# Side-chain changes in an antibody Fv modelled against a DUF3263 domain-containing protein

The target was a DUF3263 domain-containing protein from Streptomycetaceae, with this sequence: MTVDTPDPAPSEDPDGQVGAPDPESDPDPEAGLSERDLAVLAVERRGWPGPGAKERAIRERLGLSPTRYYQQLNALLDDPRALEHDPVTVNRLRRIRDERRGRR

The starting Fv, with its heavy chain (HC) and light chain (LC) each numbered sequentially, was: VH: EVQLVESGGGLVKPGGSLKLSCAASGFTFSEFHMSWVRQTPEKRLEWVAMIRAGGNKQYYPDSVKGRFTISRDNAKNTLYLQMSSLRSEDTAMYYCARHLFFRFIAYWGQGTLVTVSA VL: DIQMTQSPASQSASLGESVTITCLASQTRGDSVAWYQQKPGKSPQLLIYAANDLLDGVPSRFSGSGSGTKFSFKISSLQAEDFVSYYCQQGYKKLLTFGGGTKLEIK

A model of the two together, with the target as the first chain:
């Protein structure tokens, strides 16, 4: 478990679901990442008590199977808009992916 | 298992008031945005209210703004819709709805019928 | 006011065929569109969100596409249970708006 206080991670927006952008602040969906893409990054920013908790959240809150989720995450890590939006998360995950592929 | 059970529908005269309730179970209610969506007798679907997970922000279309109030009690896992100044065009099946993200709806209740008739 | 124009309102087709239903948004929407199925006597159920993402558990014969103002929903290899009603829905800023619906009937 990465943290002792899992609540209130699902409410990063004090009045919202994890990864849900505020619709009043979402100015141009054509110019940026989709709501699903933002939610994927938000799931990855958060620490999870275990893989089961993460999988349940992926299915329940994103509506994706874990297989589809990781396919989407992998594509998102190569999207320059994702890097621009959240460089810390994207660079961290790229490093993890590169290490798993045996690259240094 | 996600369950949403609406209640409080019925027959009411124009100008009247009615309060709908939705009992939620099978998920952490306080973590999800919730809406009321209605279906008219002509089968049109109309979103009528949304409330954020924490309850401090609500949204309405112009057609009901000022007449309907959405609220939630996260301690009781209950969503509410207070309707006032009811009109015949408010006649519909009212669904309690749990959001997927901010813009989509993943789970719907079975609905409660509201009929506004003289 | 935001509108979704869904067409056709009614469509006949045979088992095994493919059909396409279209929604036009009055303003640009990126991929903030969902598709719902409603069986008679039941509440709507989400099939596709974000224009082309199938909800977990939805059969792969359902698909969605489009961006901007034009969105398409396709059912390939129609099965008997598919002859029901379908709705598109968009979310923009603080509004959710549904299309008028399409009733799919067996020929």
């Amino acid at each position: 478990m990465t943290v002792d206080t899992p609540d209130p991670a699902p409410s990063e927006d004090p009045d919202g679901q994890v990864g849900a952008p505020d619709p009043e602040s979402d100015p141009d969906p054509e110019a940026g990442l989709s709501e699903r893409d933002l939610a994927v990054l938000a799931v990855e920013r958060r620490g999870w008590p275990g893989p089961g908790a993460k999988e349940r959240a992926i299915r329940e809150r994103l509506g994706l199977s874990p297989t589809r989720y990781y396919q989407q995450l992998n594509a998102l890590l190569d999207d320059p808009r994702a890097l621009e939006h959240d460089p810390v998360t994207v660079n961290r995950l790229r490093r993890i992916r590169d290490e798993r592929r045996g690259r240094r | 298992e996600v369950q949403l059970v609406e209640s409080g529908g019925g027959l009411v005269k124009p100008g009247g008031s009615l309060k709908l309730s939705c009992a939620a179970s099978g998920f952490t209610f306080s973590e999800f945005h919730m809406s009321w969506v209605r279906q008219t007798p002509e089968k049109r679907l109309e979103w009528v209210a949304m409330i954020r997970a924490g309850g401090n922000k609500q949204y309405y279309p112009d057609s009901v703004k000022g007449r309907f109030t959405i609220s939630r009690d996260n301690a009781k896992n209950t969503l509410y819709l207070q309707m006032s100044s009811l009109r015949s065009e408010d006649t519909a099946m009212y669904y309690c709805a749990r959001h997927l993200f901010f813009r989509f709806i993943a789970y719907w209740g079975q609905g409660t019928l509201v009929t506004v008739s003289a | 006011d935001i509108q979704m124009t869904q067409s056709p309102a009614s469509q006949s087709a045979s088992l095994g065929e493919s059909v396409t239903i279209t929604c036009l948004a009055s303003q640009t929407r990126g991929d903030s569109v969902a598709w719902y199925q409603q069986k008679p006597g039941k509440s709507p159920q989400l099939l596709i969100y974000a224009a082309n993402d199938l909800l977990d558990g939805v059969p792969s014969r359902f698909s969605g596409s489009g961006s901007g103002t034009k969105f398409s929903f396709k059912i390939s290899s129609l099965q008997a249970e598919d002859f029901v009603s379908y709705y598109c829905q968009q979310g923009y800023k603080k509004l959710l708006t549904f299309g008028g619906g399409t009733k799919l009937e067996i020929k």

All structures and binding changes described here are computational predictions, not experimental observations.

## 1. HC E31Q

The first mutant replaced an acidic residue in CDR-H1 with its neutral amide. The starting design could not be placed reliably on the target, so E31 had no known partners.

HC E31Q was expected to be a weaker binder and was discarded. Its position on the target was equally uncertain, leaving no structural explanation.

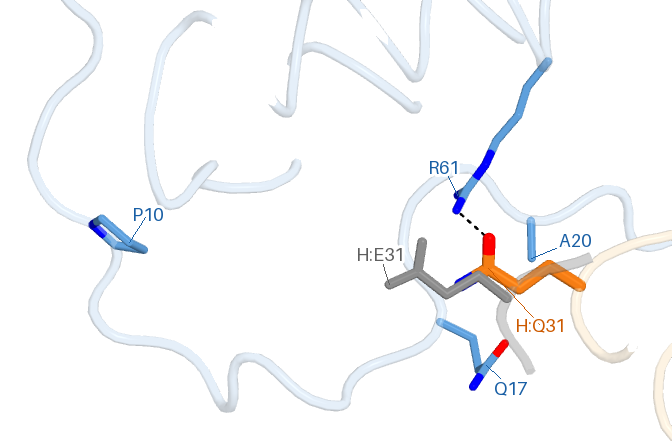
HC E31Q with target Q17, A20 and R61; in all close-ups the old side chain is gray, the new one orange and the target's residues blue. Each close-up shows one of several predicted models, with close polar atoms joined by dashes; a bond that most other predictions lack is treated as absent in the text.

## 2. HC F101L and F102S

Two adjacent phenylalanines in CDR-H3, neither with assignable contacts, became leucine and serine.

This mutant was expected to be a much stronger binder and became the parent sequence. A defined complex emerged, with HC L101 resting against the helical target residues E35 and R36. HC S102 touched target P23 and hydrogen-bonded to E35 through both backbone and side chain. Removing two bulky rings may have let the loop approach the helix, although the contribution of each change was not separated.

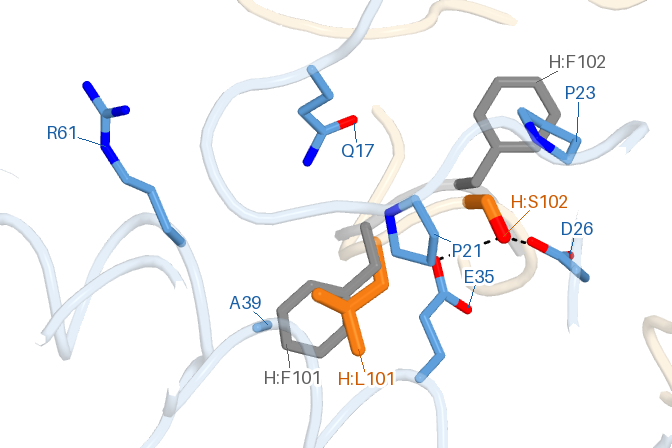
HC F101L and F102S with target P21, P23, E35 and A39.

## 3. HC R52G

In CDR-H2, R52 formed salt bridges with target D13 and D22 and lay against D15, all in the acidic N-terminal region. The change removed its side chain.

HC R52G was predicted to be tolerated, with no clear gain, and was not kept. Glycine only grazed target D15, but HC K57 gained a salt bridge to D13 and a backbone hydrogen bond to D15. The neighboring lysine may have compensated for the missing arginine.

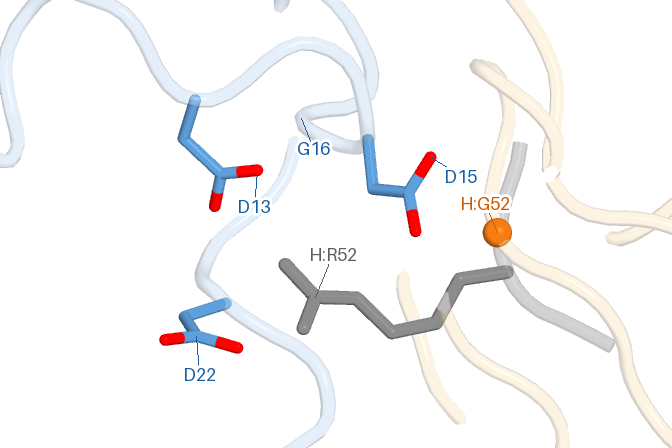
HC R52G with target D13, D15 and D22.

## 4. HC L100W

L100 in CDR-H3 made a hydrophobic contact with L62 on a target helix. This mutant put tryptophan in its place.

The change was predicted to be severely damaging and was rejected. The model no longer settled on a binding arrangement, suggesting that the large, rigid indole could not be accommodated where leucine had fitted.

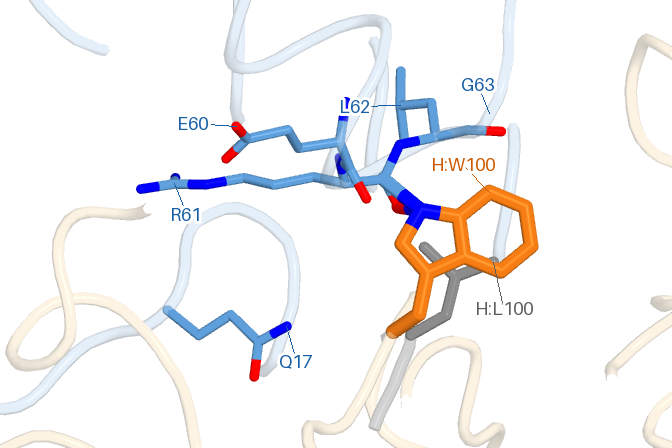
HC L100W with target E60, R61, L62 and G63.

## 5. HC L101V

L101, which lay against target E35 and R36, was shortened to valine.

A much weaker binder was expected, so leucine stayed. No dependable complex was obtained. Valine is also hydrophobic, but it is shorter and branches next to the backbone, so it may have failed to reach the target helix or distorted CDR-H3.

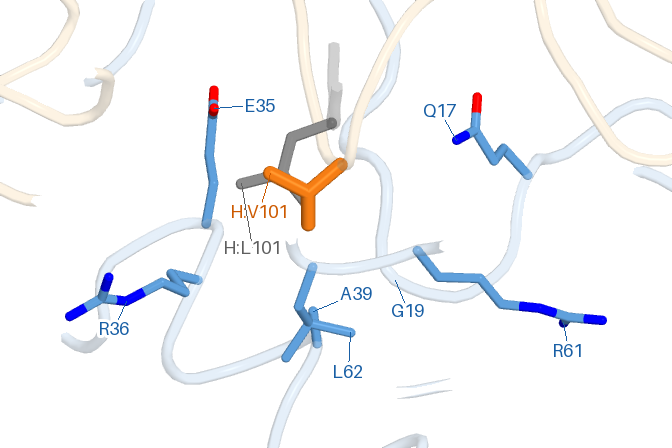
HC L101V with target E35, R36, A39 and L62.

## 6. HC L101V and LC K94R

The same valine was combined with a lysine-to-arginine change in CDR-L3. In the parent sequence, HC L101 contacted target E35 and R36, while LC K94 only brushed E24.

The pair was predicted to be highly damaging and was dropped. Again, the Fv could not be positioned with confidence. Valine alone had been enough to cause this, so the mutant showed only that LC R94 did not rescue it.

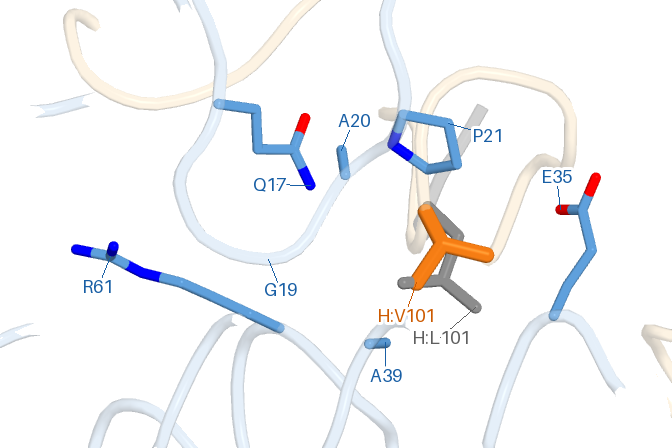
HC L101V, from the mutant also carrying LC K94R, with target E35, A39 and R61.

## 7. HC L101T

Threonine, a polar residue shaped like valine, replaced the leucine beside target E35 and R36.

This mutant was expected to be a far weaker binder and was not retained. It too lacked a well-defined complex. A hydroxyl group evidently offered no remedy, consistent with a need for leucine's reach and shape.

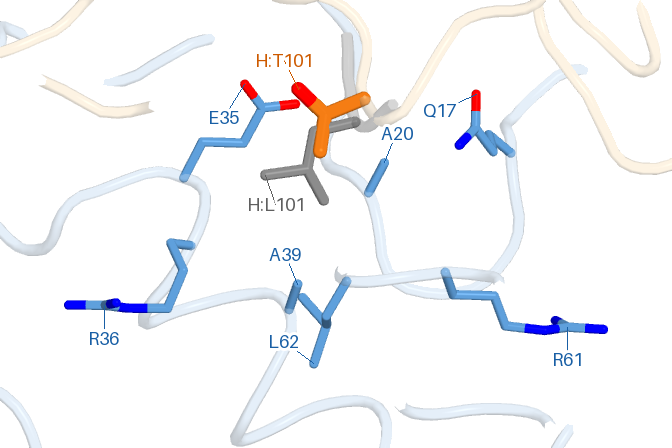
HC L101T laid onto the parent sequence's pose, with target E35, R36 and A39.

## 8. LC D53T

D53 in CDR-L2 lay against target R36 and formed a salt bridge with it. The change substituted neutral threonine.

LC D53T was predicted to be advantageous and was carried forward in the new parent sequence. Threonine stayed against R36 and hydrogen-bonded to it. Elsewhere, HC S102 gained contact with target P21 and LC K93 with E24, while HC N56 lost a hydrogen bond to D15 and HC E31 came near the like-charged E60.

A hydrogen bond thus appeared sufficient at R36. Removing a negative charge may also have suited this largely acidic target.

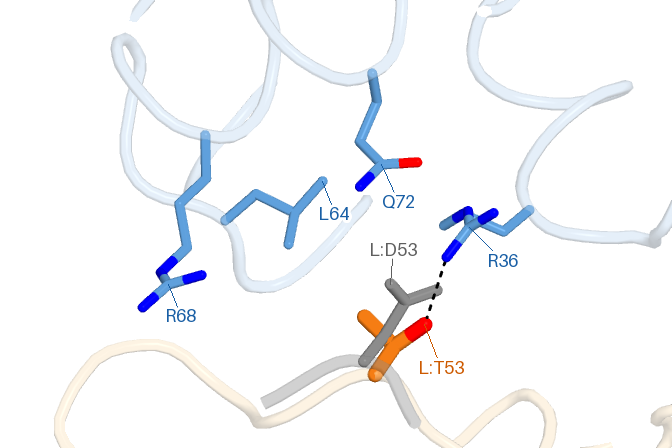
LC D53T with target R36, L64 and R68.

## 9. HC F27L

F27 in CDR-H1, which had only marginal contact with target E60, became leucine.

The change was predicted to be tolerated but offered no advantage, and phenylalanine was kept. Leucine was just as peripheral. HC L101 gained contact with target R36 and LC Y92 with P29, while HC L100 lost L62 and HC S102 lost P21. These and other small rearrangements apparently balanced out.

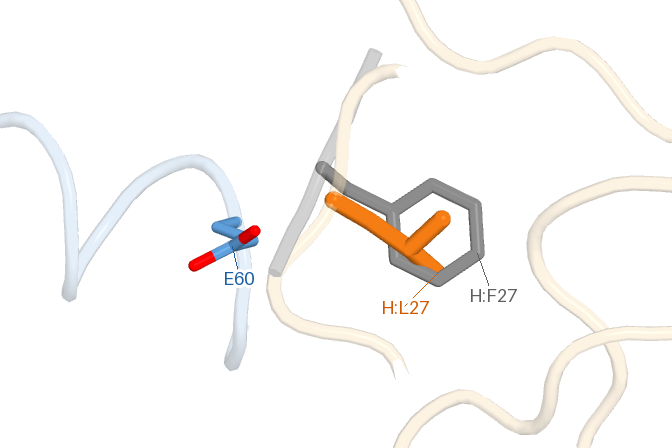
HC F27L with target E60.

## 10. HC R52E and LC L55Q

This mutant reversed the charge of HC R52, now salt-bridged to target D13 and D15. It also placed glutamine at LC L55, a CDR-L2 residue resting on target G63.

The combination was expected to be a weaker binder and was set aside. The Fv shifted, HC E52 had no stable partner, LC Q55 scarcely reached G63, and HC H33 lost its hold on target Q17. Since glycine had been tolerated at HC position 52, repulsion from the target's aspartates was more plausible than simple loss of the arginine. The LC change could also have been responsible.

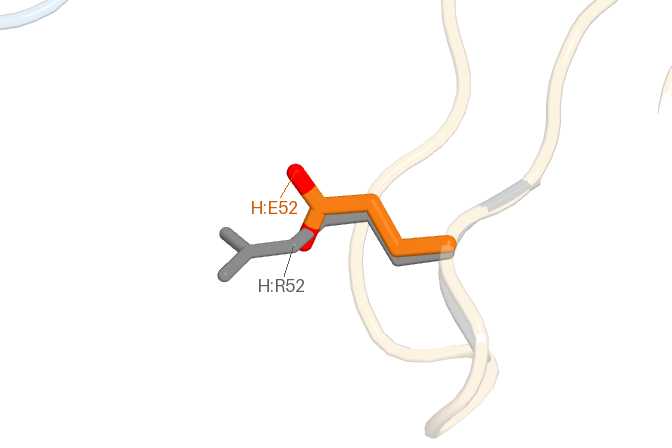
HC R52E, from the mutant also carrying LC L55Q, with the old binder laid onto the new pose and no target residue close enough to be drawn.

## 11. HC E31L

E31 in CDR-H1 lay against target R61 and formed a salt bridge with it, while also sitting near the like-charged E60. It was changed to leucine.

HC E31L was predicted to be damaging and was not adopted. Leucine made only glancing contacts with target G16, V18 and R61, and HC H33 lost its interactions with Q17. The salt bridge probably outweighed any repulsion from E60. The earlier glutamine mutant also pointed to a preference for negative charge, though in a design with no defined complex.

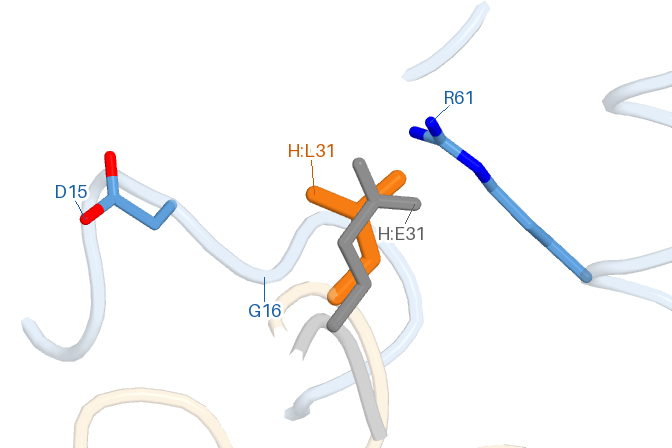
HC E31L with target D15, G16 and R61.

## 12. LC Y49S

The framework residue Y49 lay against target R36 and L62 and hydrogen-bonded to the L62 backbone. This mutant reduced it to serine.

A much weaker binder was expected, and tyrosine was retained. Serine made no lasting target contact, and contacts from HC E31 to target R61, HC S102 to P21 and LC D56 to L64 also disappeared. The ring probably both filled the space between R36 and L62 and carried the hydroxyl to its partner, which serine was too short to do.

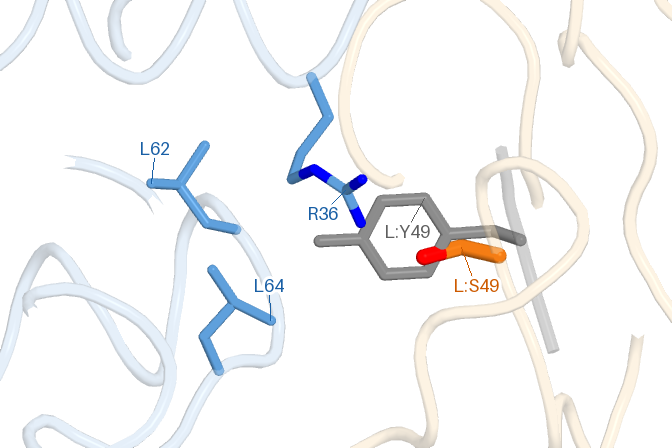
LC Y49S with target R36, L62 and L64.

## 13. HC R52G and F104M

Glycine again replaced R52, the partner of target D13 and D15. At the same time, F104 in CDR-H3, which only skimmed target E35, became methionine.

Together the changes were predicted to be tolerated, without benefit, and neither was kept. Neither new residue engaged the target consistently. This supported the inference that the arginine's salt bridges were dispensable and suggested that F104 contributed little directly.

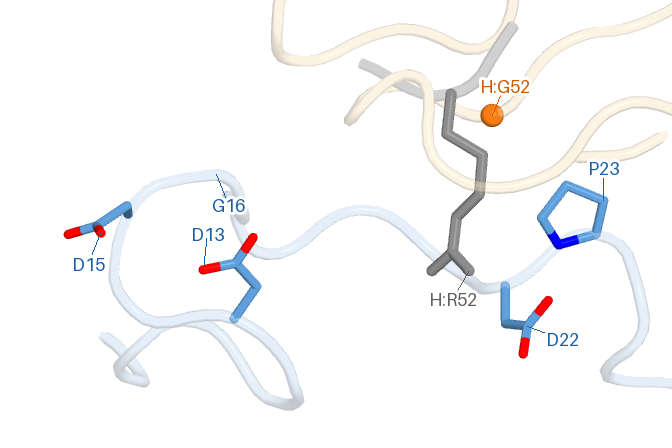
HC R52G, from the mutant also carrying HC F104M, with target D13, D15 and D22.

## 14. HC R103S

R103 in CDR-H3 formed a salt bridge with target E35, lay against E35 and P27, and hydrogen-bonded to the S25 backbone. It was replaced by serine.

The mutant was expected to be a stronger binder and became the parent sequence. HC S103 hydrogen-bonded to E35 through its backbone and its hydroxyl, although HC E31, M50 and Y59 lost close contacts with target R61, P23 and E24, respectively. A small donor may have held E35 closer to the loop, at less conformational cost than a long, flexible arginine.

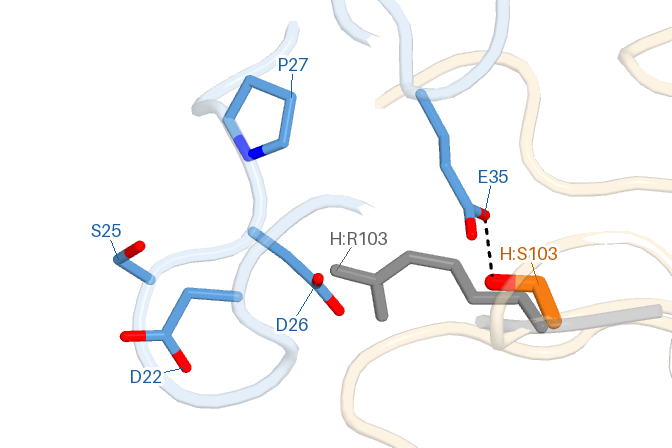
HC R103S with target S25, P27 and E35.

## 15. LC K94Y

K94 in CDR-L3 now rested on target P23 and formed a salt bridge with E24. This mutant introduced tyrosine.

LC K94Y was predicted to be tolerated, with no net improvement, so lysine remained. Tyrosine made only faint contact with P23 and E24, and the Fv shifted. HC H33 lost its close contact with target Q17 but gained contact and a hydrogen bond with A20, while HC R52 lost its salt bridge to D13. The target's N-terminal loop seemed able to adopt similarly favorable alternative arrangements.

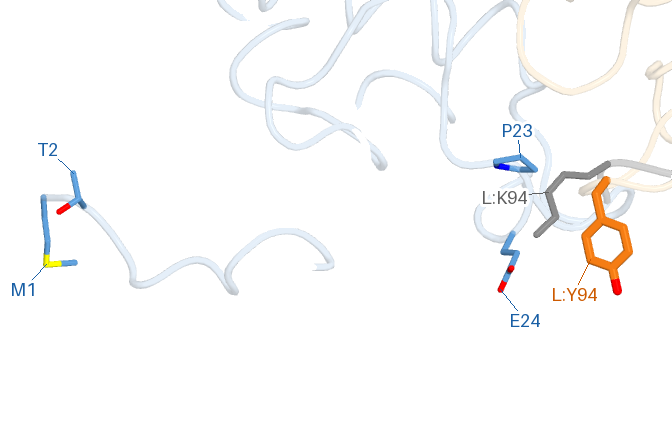
LC K94Y with target P23 and E24.

## 16. HC G54S

G54 in CDR-H2, only just within reach of target D15, became serine.

The mutant was expected to bind about as well as the parent sequence and was not taken forward. Serine added a hydrogen bond to D15, but HC S103 lost its backbone hydrogen bond to target E35. The two effects may have cancelled, or a bond to this loop may simply have been worth little.

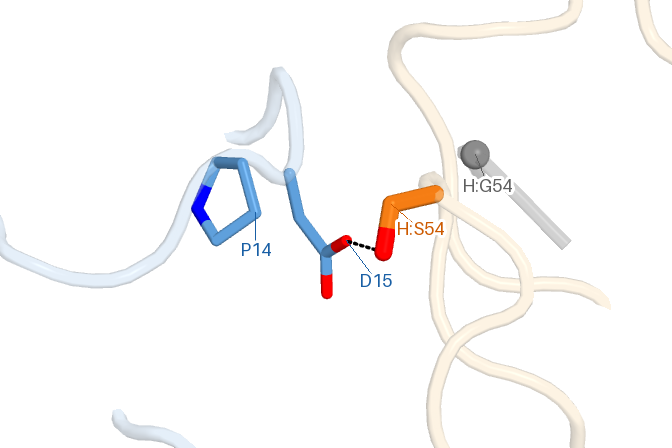
HC G54S with target P14 and D15.

## 17. HC L101A and LC G30D

HC L101, now lying against target E35 and A39, was cut back to alanine. LC G30 in CDR-L1, which lightly touched target P29, became aspartate.

The pair was predicted to be severely damaging and was rejected. The Fv moved, and neither new residue kept a steady contact. HC L100 gained contact with target R61, but HC R52 lost its salt bridge to D13 and LC K94 lost P23. Given the valine and threonine results, removal of leucine was the likelier cause, although an added carboxylate near the acidic loop may have contributed.

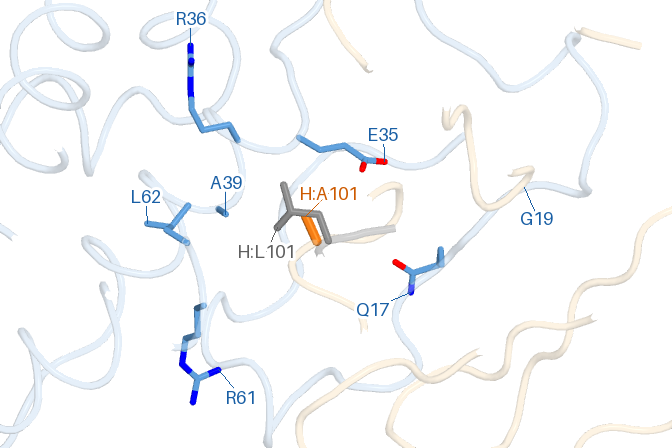
HC L101A, from the mutant also carrying LC G30D, with target E35, R36 and A39.

## 18. HC F27L

This CDR-H1 change was repeated in the current parent sequence, where F27 still made only slight contact with target E60.

It was again predicted to be tolerated without gain and was left out. Leucine remained at the fringe of the interface. HC R52, LC K93 and LC K94 lost interactions with target D13, D26 and P23, respectively, further suggesting that individual contacts with the N-terminal region mattered little.

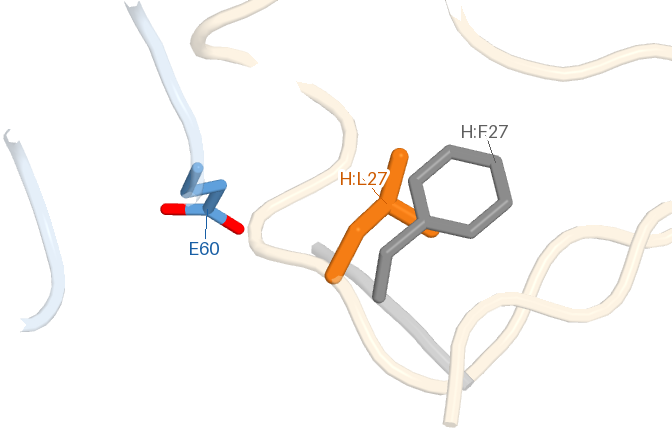
HC F27L with target E60.

## The final design and what the target favors

The best design was mutant 14, carrying HC F101L, F102S and R103S and LC D53T. It was expected to be a much stronger binder than the starting Fv, although its interface was modelled with only moderate confidence.

Its sequence was: VH: EVQLVESGGGLVKPGGSLKLSCAASGFTFSEFHMSWVRQTPEKRLEWVAMIRAGGNKQYYPDSVKGRFTISRDNAKNTLYLQMSSLRSEDTAMYYCARHLLSSFIAYWGQGTLVTVSA VL: DIQMTQSPASQSASLGESVTITCLASQTRGDSVAWYQQKPGKSPQLLIYAANTLLDGVPSRFSGSGSGTKFSFKISSLQAEDFVSYYCQQGYKKLLTFGGGTKLEIK

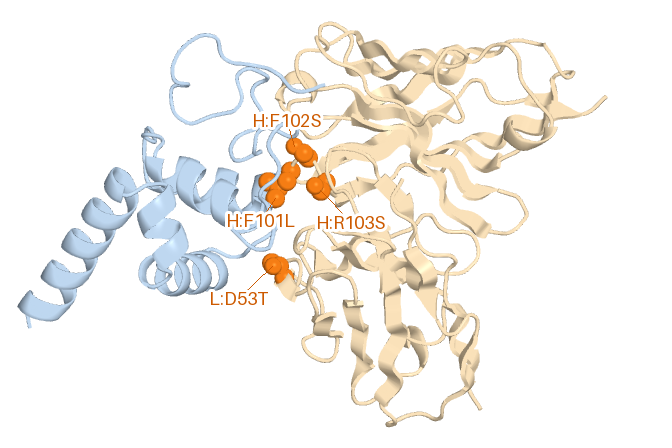
The final complex, with the target in pale blue, the binder in pale orange and the side chains that differ from the start as orange spheres.

The predictions favored an interface centered on the target's helical residues E35, R36, A39, R61 and L62. Leucine was preferred at HC 101, against E35 and A39, and tyrosine at LC 49, across R36 and L62. Small hydrogen-bonding residues suited E35, with serine at HC 102 and 103, though only the latter was tested alone. Threonine at LC 53 suited R36 better than aspartate, whereas R61 favored glutamate at HC 31. LC D56 also formed a salt bridge with target R59, but its importance was not tested.

The predictions disfavored shorter or β-branched residues at HC 101, tryptophan at HC 100, serine at LC 49 and loss of the charge at HC 31. Both mutants that added an acid near the target's acidic N-terminal region fared worse, though each carried a second change. Salt bridges and hydrogen bonds to that region otherwise appeared exchangeable, and the predictions favored close fit against the helices over additional charge pairs.